Design review: a minibinder for the hemo-degrading protein from Selenomonadales

Target sequence: MDNITLALAKKIADYAEATVAGEYGRKPFSVAVCDKDGFLVLFHKLDGAKLLTISLTPNKAYTAARMGVSTADFLRRLQQENLNIAYFADDKFVAMPGGVPVYNDKQQVIGAVGIGGLKEDGEVAAKVAAAVVHL

Starting binder: MEVEFEGRTFDLPMDEDDVRNGRIEIKRYGPFVFATVYDLDRGTKTVFHFLDVDNEFVLLVATERRLN

All structures and effects described here are computed predictions; none comes from a binding measurement.

1. The first candidate carries H49A and L60M. Binder His49 hydrogen-bonds to target Tyr15 and Glu23 and packs against Tyr15 and Thr19, while binder Leu60 rests on target Tyr15, Ala131 and His134. The pair is predicted to underperform the baseline, here the starting design. Met60 keeps leucine's partners, but Ala49 retains only the Tyr15 packing, so the histidine's lost hydrogen bonds are the likelier cost.

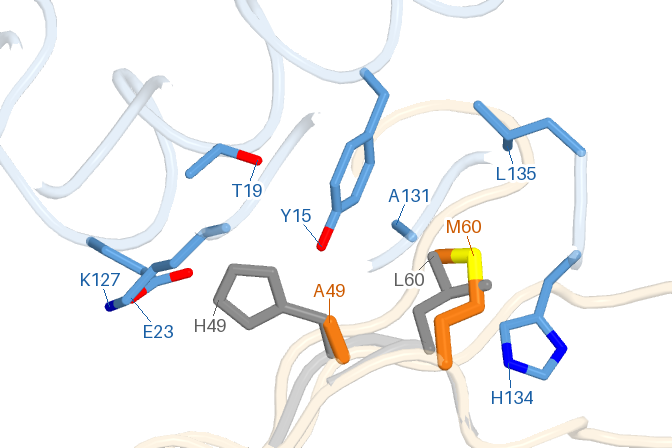
H49A and L60M near target Tyr15, Glu23 and His134, with old side chains gray, new ones orange and target residues blue. These views use one predicted model apiece and draw its polar contacts as dashes; only those that persist from model to model count as bonds in the text.

2. Next come L59T, L60H, V61A and R65Y, all on the binder's sixth strand. Leu59 grazes target His134, Val61 packs on target Ala130 and Ala131, and Arg65 forms salt bridges with target Glu23 and Glu123. The modelled interaction loses strength against the baseline. Tyr65 hydrogen-bonds to target Glu23, Tyr24 and Lys127 but cannot form salt bridges. His60 and Ala61 both lose target Ala131, so thinner hydrophobic packing may also contribute.

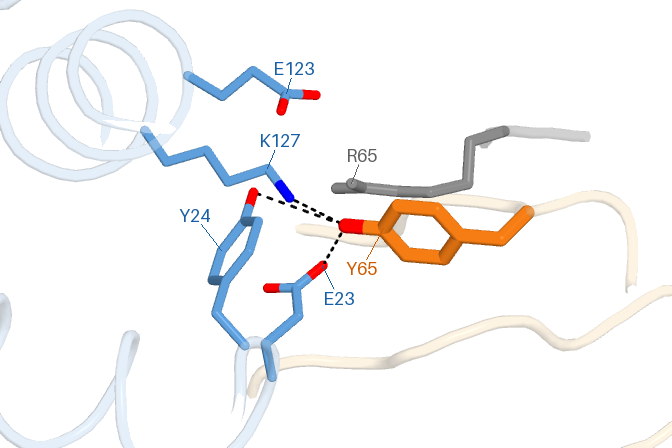
R65Y with target Glu23, Tyr24, Glu123 and Lys127.

3. F32R and R65D replace that arginine and the binder ring that lies against target Asp14, Tyr15, Ala18 and Leu135. Predicted affinity falls sharply, and no reliable complex emerges. Plausibly, Arg32 brings charge into a largely nonpolar patch, while Asp65 faces two target glutamates that would repel it.

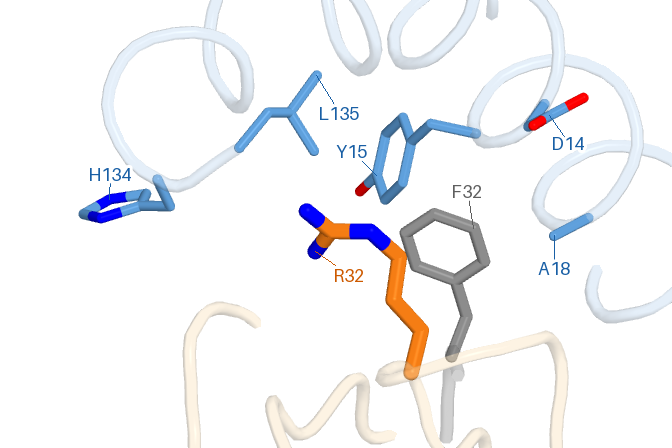
F32R with target Asp14, Tyr15, Ala18 and Leu135.

4. The binder is changed by F32Y and H49W, at two residues that both touch target Tyr15. What follows in the prediction is severe impairment, with no dependable placement. Both side chains grow, which may crowd the target helix, and tryptophan cannot accept a hydrogen bond as histidine can.

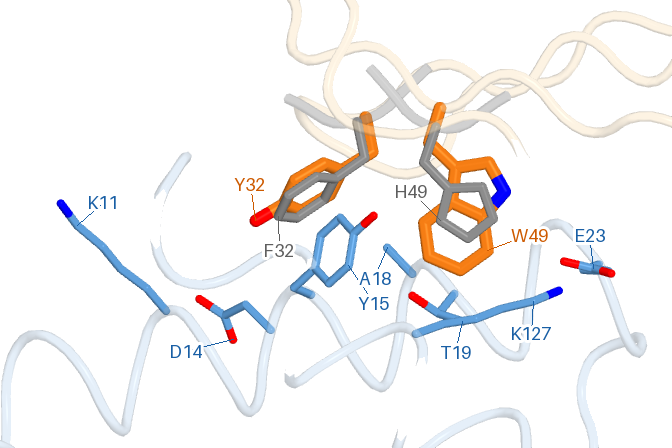
F32Y and H49W with target Tyr15, Ala18, Thr19 and Glu23.

5. This candidate combines Y29F, H49A, L60D and V61F. Binder Tyr29 covers target Ala18, Ala21 and Gly22 and hydrogen-bonds to the Ala21 backbone; the other three surround target Tyr15 and Ala131. One would expect far weaker binding than the baseline's, and the pose is uncertain. Lost hydrogen bonds and an aspartate on a hydrophobic surface are both possible causes.

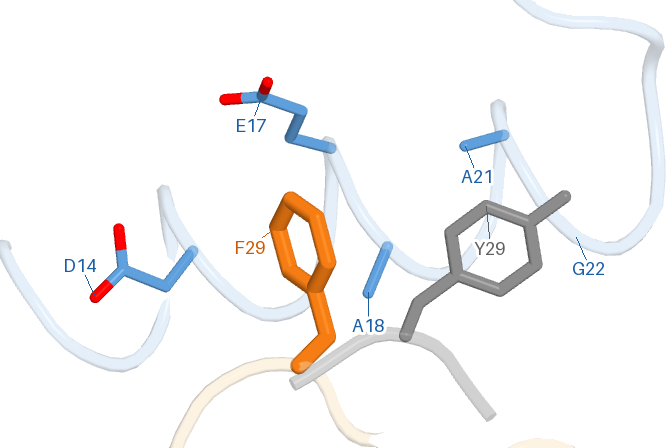
Y29F with target Ala18, Ala21 and Gly22.

6. Y29V shrinks the same tyrosine, and V58R replaces a binder valine with no lasting target contact. The candidate is predicted to perform better than the baseline and takes its place, carrying both substitutions forward. Val29 still packs on target Ala18 and Ala21, while Arg58 lies against target His134 and hydrogen-bonds to its backbone. That new anchor near the helix end may outweigh the lost hydrogen bonds from binder Tyr29 and Thr63.

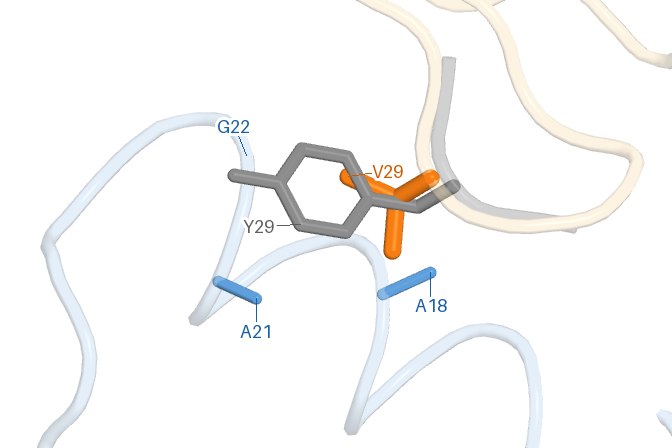
Y29V with target Ala18, Ala21 and Gly22.

7. The set F32L, H49L, L59W and L60F alters three binder residues that pack on target Tyr15, plus the leucine that skims target His134. It is predicted to underperform the baseline badly. With no trustworthy pose, the reason is conjectural: leucine cannot make His49's hydrogen bonds, and the larger rings may not fit.

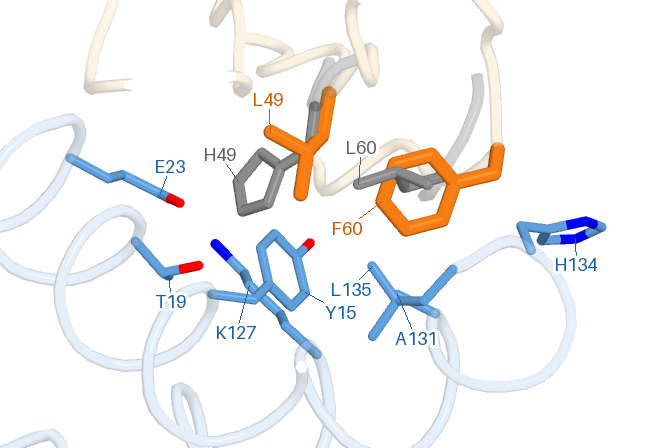
L60F and H49L, laid onto the baseline's pose, with target Tyr15, Glu23 and His134.

8. F34R and L60M change binder Phe34, which covers target Ala18, Thr19 and Gly22, and Leu60, now against target Tyr15, His134 and Leu135. The modelled interaction loses much of its strength and has no settled arrangement. Methionine kept the packing in candidate 1, so suspicion falls on arginine, a poor match for a flat, uncharged stretch of helix.

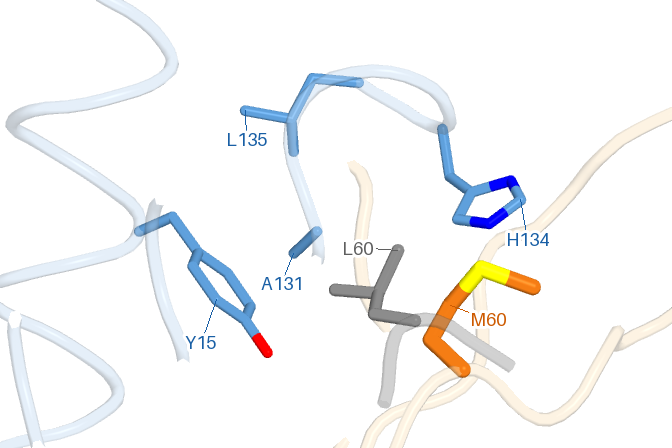
L60M with target Tyr15, Ala131, His134 and Leu135.

9. L59F and L60Y put aromatic rings in place of the two binder leucines beside target His134. Predicted affinity falls steeply, and the binder cannot be placed with confidence. Since Leu60 is much the more engaged, its pocket may be too tight for tyrosine, though the two effects are not separated.

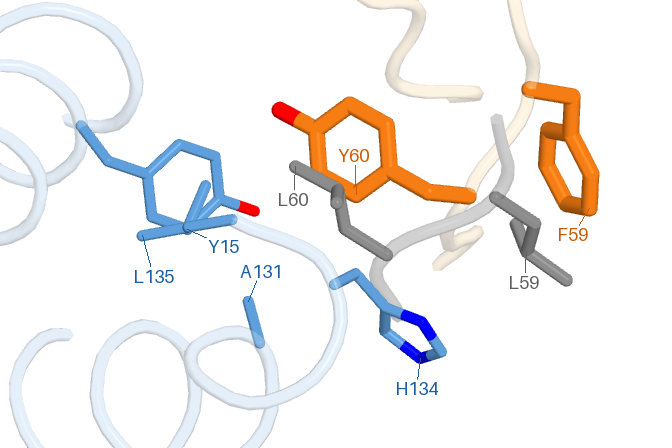
L60Y and L59F with target Tyr15, Ala131, His134 and Leu135.

10. The binder is changed by D18A, K27R, A35V and V61I. Its Asp18 and Ala35 make no persistent target contact, Lys27 touches target Gly22, and Val61 sits on target Ala130 and Ala131. The predicted result is enhanced binding, and all four enter the baseline. Arg27 adds a hydrogen bond to the backbone of target Ala21, Ile61 extends its packing to target Lys127, and binder Thr63 regains its hydrogen bond to that lysine. The longer reach at 27 and 61 probably helps, although no single substitution can be credited.

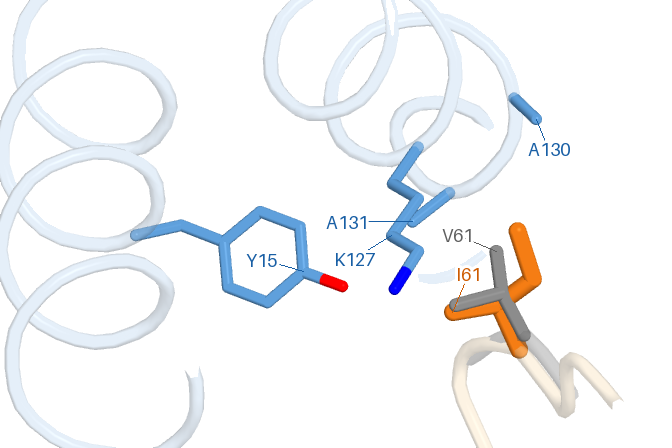
V61I with target Tyr15, Lys127, Ala130 and Ala131.

11. F32Y, L59A, L60M and I61F alter binder residues spanning target Tyr15, Ala18 and the helix from Lys127 to His134. One would expect this candidate to bind much more weakly than the baseline. Tyr32, Met60 and Phe61 all still pack on the target, but binder His49 loses target Thr19 and binder Arg58 loses its hydrogen bond. The larger rings may shift the sheet, yet the contacts hardly explain so large a drop.

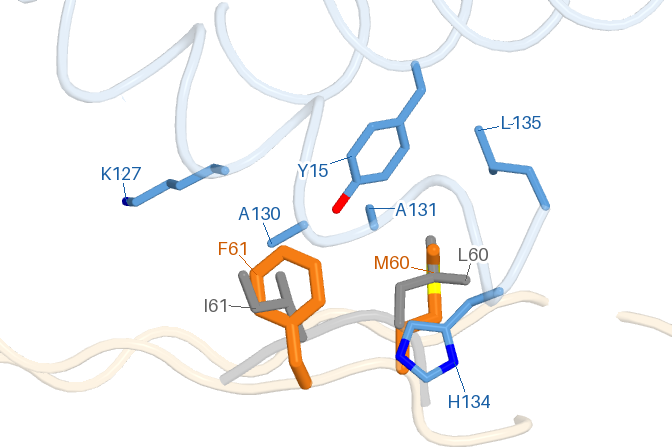
L60M and I61F with target Tyr15, Lys127, Ala131 and His134.

12. R8E reverses a binder charge that has no stable target partner, and I61V trims the side chain on target Lys127, Ala130 and Ala131. The candidate performs worse than the baseline in the prediction. Val61 only brushes the target, and binder Thr63 loses its hydrogen bond. This looser fit could follow from the smaller side chain or indirectly from the charge reversal.

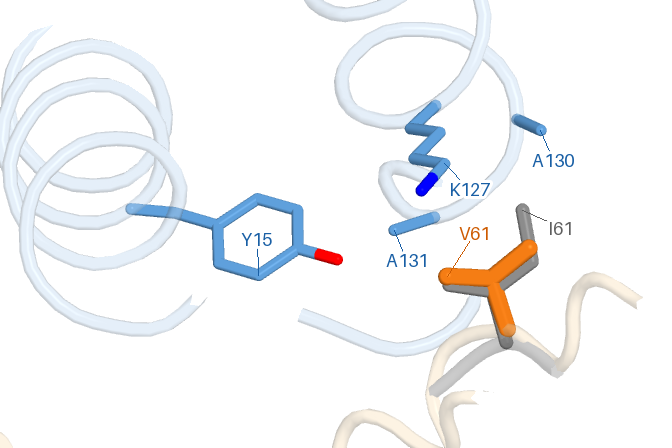
I61V with target Tyr15, Lys127, Ala130 and Ala131.

13. The substitutions are D17A, R42S, T46V and R58V. Of these binder residues, only Arg58 engages the target, through the His134 backbone. The set is predicted to underperform the baseline. Valine cannot supply that hydrogen bond, and no other contact changes, which supports a role for Arg58 without excluding effects on the binder's fold.

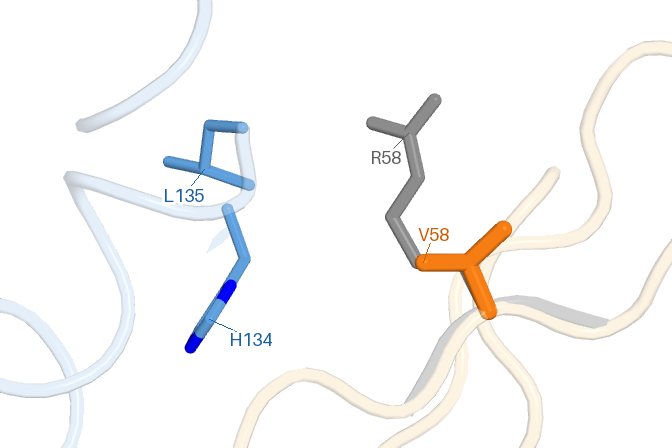
R58V with target His134 and Leu135.

14. F32L, F34Y, R58K and I61T replace both binder rings on target Ala18, the arginine at target His134 and the isoleucine on target Ala130 and Ala131. The modelled interaction is far weaker than the baseline's and yields no credible pose. Less ring surface at 32 and new hydroxyls at 34 and 61 may together spoil the nonpolar fit.

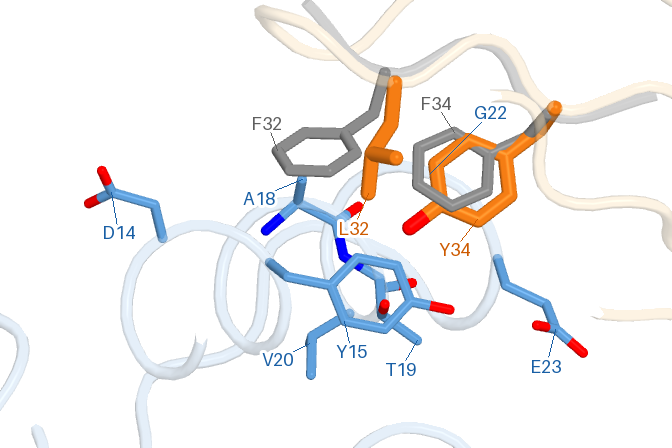
F34Y and F32L, laid onto the baseline's pose, with target Tyr15, Ala18, Thr19 and Gly22.

15. L60F and T63I modify the binder leucine on target Tyr15, His134 and Leu135 and the threonine that hydrogen-bonds to target Lys127. Predicted affinity drops greatly, leaving the binding mode unresolved. Isoleucine lacks the hydroxyl, and an aromatic ring at 60 may again be too bulky.

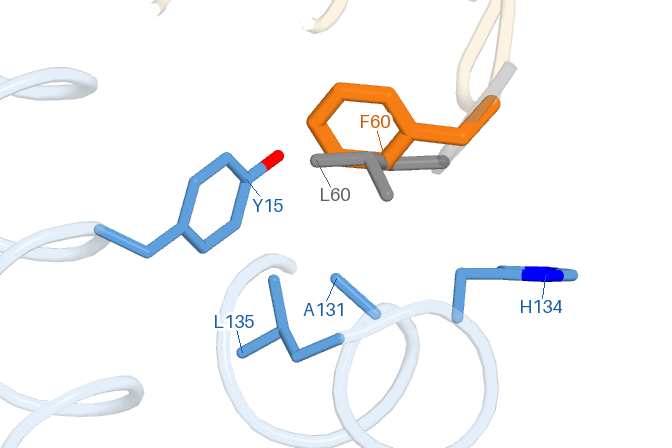
L60F with target Tyr15, Ala131, His134 and Leu135.

16. The binder takes F34Y, H49L, L59A and I61P, changing two residues over target Thr19 and two along the target's C-terminal helix. Heavy impairment is predicted, without a reliable complex. Proline tends to break a strand and Leu49 cannot hydrogen-bond through its side chain; either might be enough.

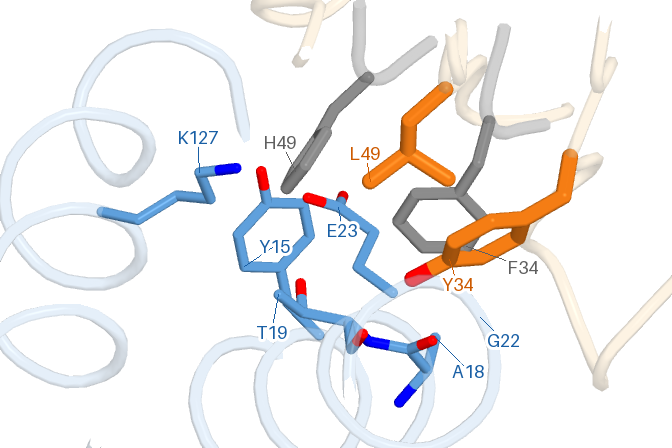
F34Y and H49L with target Tyr15, Thr19, Gly22 and Glu23.

17. V29F and F34H replace binder residues on target Ala18, while L59R and L60V replace those beside target His134. Binding is expected to be much weaker than the baseline's. Phe29 and Val60 still pack well, but His34 keeps only target Gly22, and binder Arg27 and Arg58 both lose their hydrogen bonds to the target backbone. These losses presumably outweigh the contacts gained elsewhere.

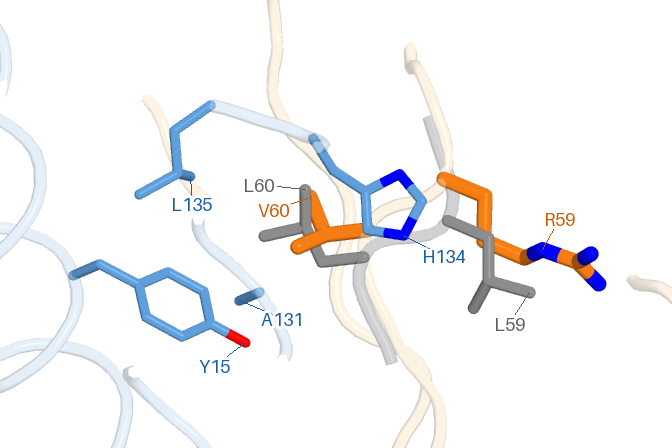
L60V and L59R with target Tyr15, Ala131, His134 and Leu135.

18. I61V and T63S each remove a methyl group from a binder residue touching target Lys127. The candidate is predicted to perform on par with the baseline, which stays unchanged. Val61 packs on target Ala130 and Ala131, and Ser63 preserves the Lys127 hydrogen bond. Valine is evidently tolerable here, so the decline in candidate 12 cannot be assigned to I61V alone.

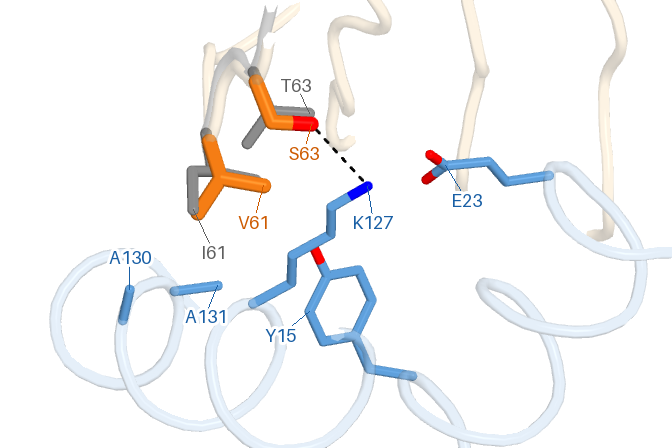
I61V and T63S with target Lys127, Ala130 and Ala131.

The best design is candidate 10, which carries D18A, K27R, Y29V, A35V, V58R and V61I. Its modelled interface is confident, and it is predicted to bind better than the start.

Final binder: MEVEFEGRTFDLPMDEDAVRNGRIEIRRVGPFVFVTVYDLDRGTKTVFHFLDVDNEFRLLIATERRLN

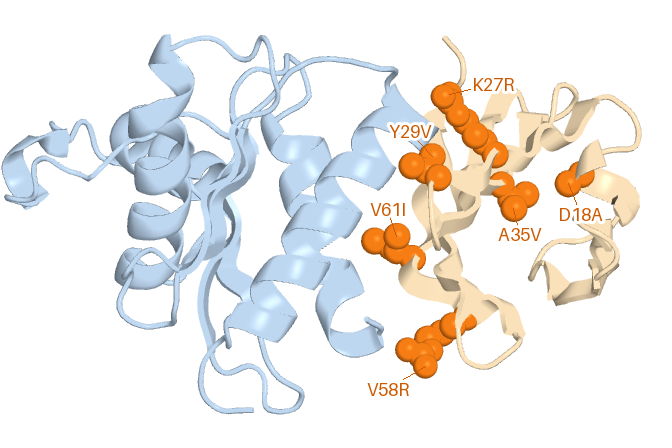
The whole final complex, with the target pale blue, the binder pale orange and side chains that differ from the start as orange spheres.

The predictions favor a sheet that lays closely fitting hydrophobic side chains across two target helices. On the target's Tyr15 to Glu23 stretch, they favor binder Phe32 and Phe34, flanked by Val29 and Val47, with His49 hydrogen-bonding to target Tyr15 and Glu23. On the target's C-terminal helix, they favor binder Leu60, isoleucine or valine at 61, and a small hydroxyl side chain at 63 for target Lys127. At the edges, binder arginines at 27 and 58 reach the backbone of target Ala21 and His134.

The predictions disfavor charge at binder positions 32, 34 and 60, aromatic bulk at 60 and 61, proline in the sixth strand, and giving up His49. Every candidate replacing Phe32, Phe34, His49 or Leu60 is predicted to be weaker, but each carries several substitutions, so these preferences remain inferences from combinations.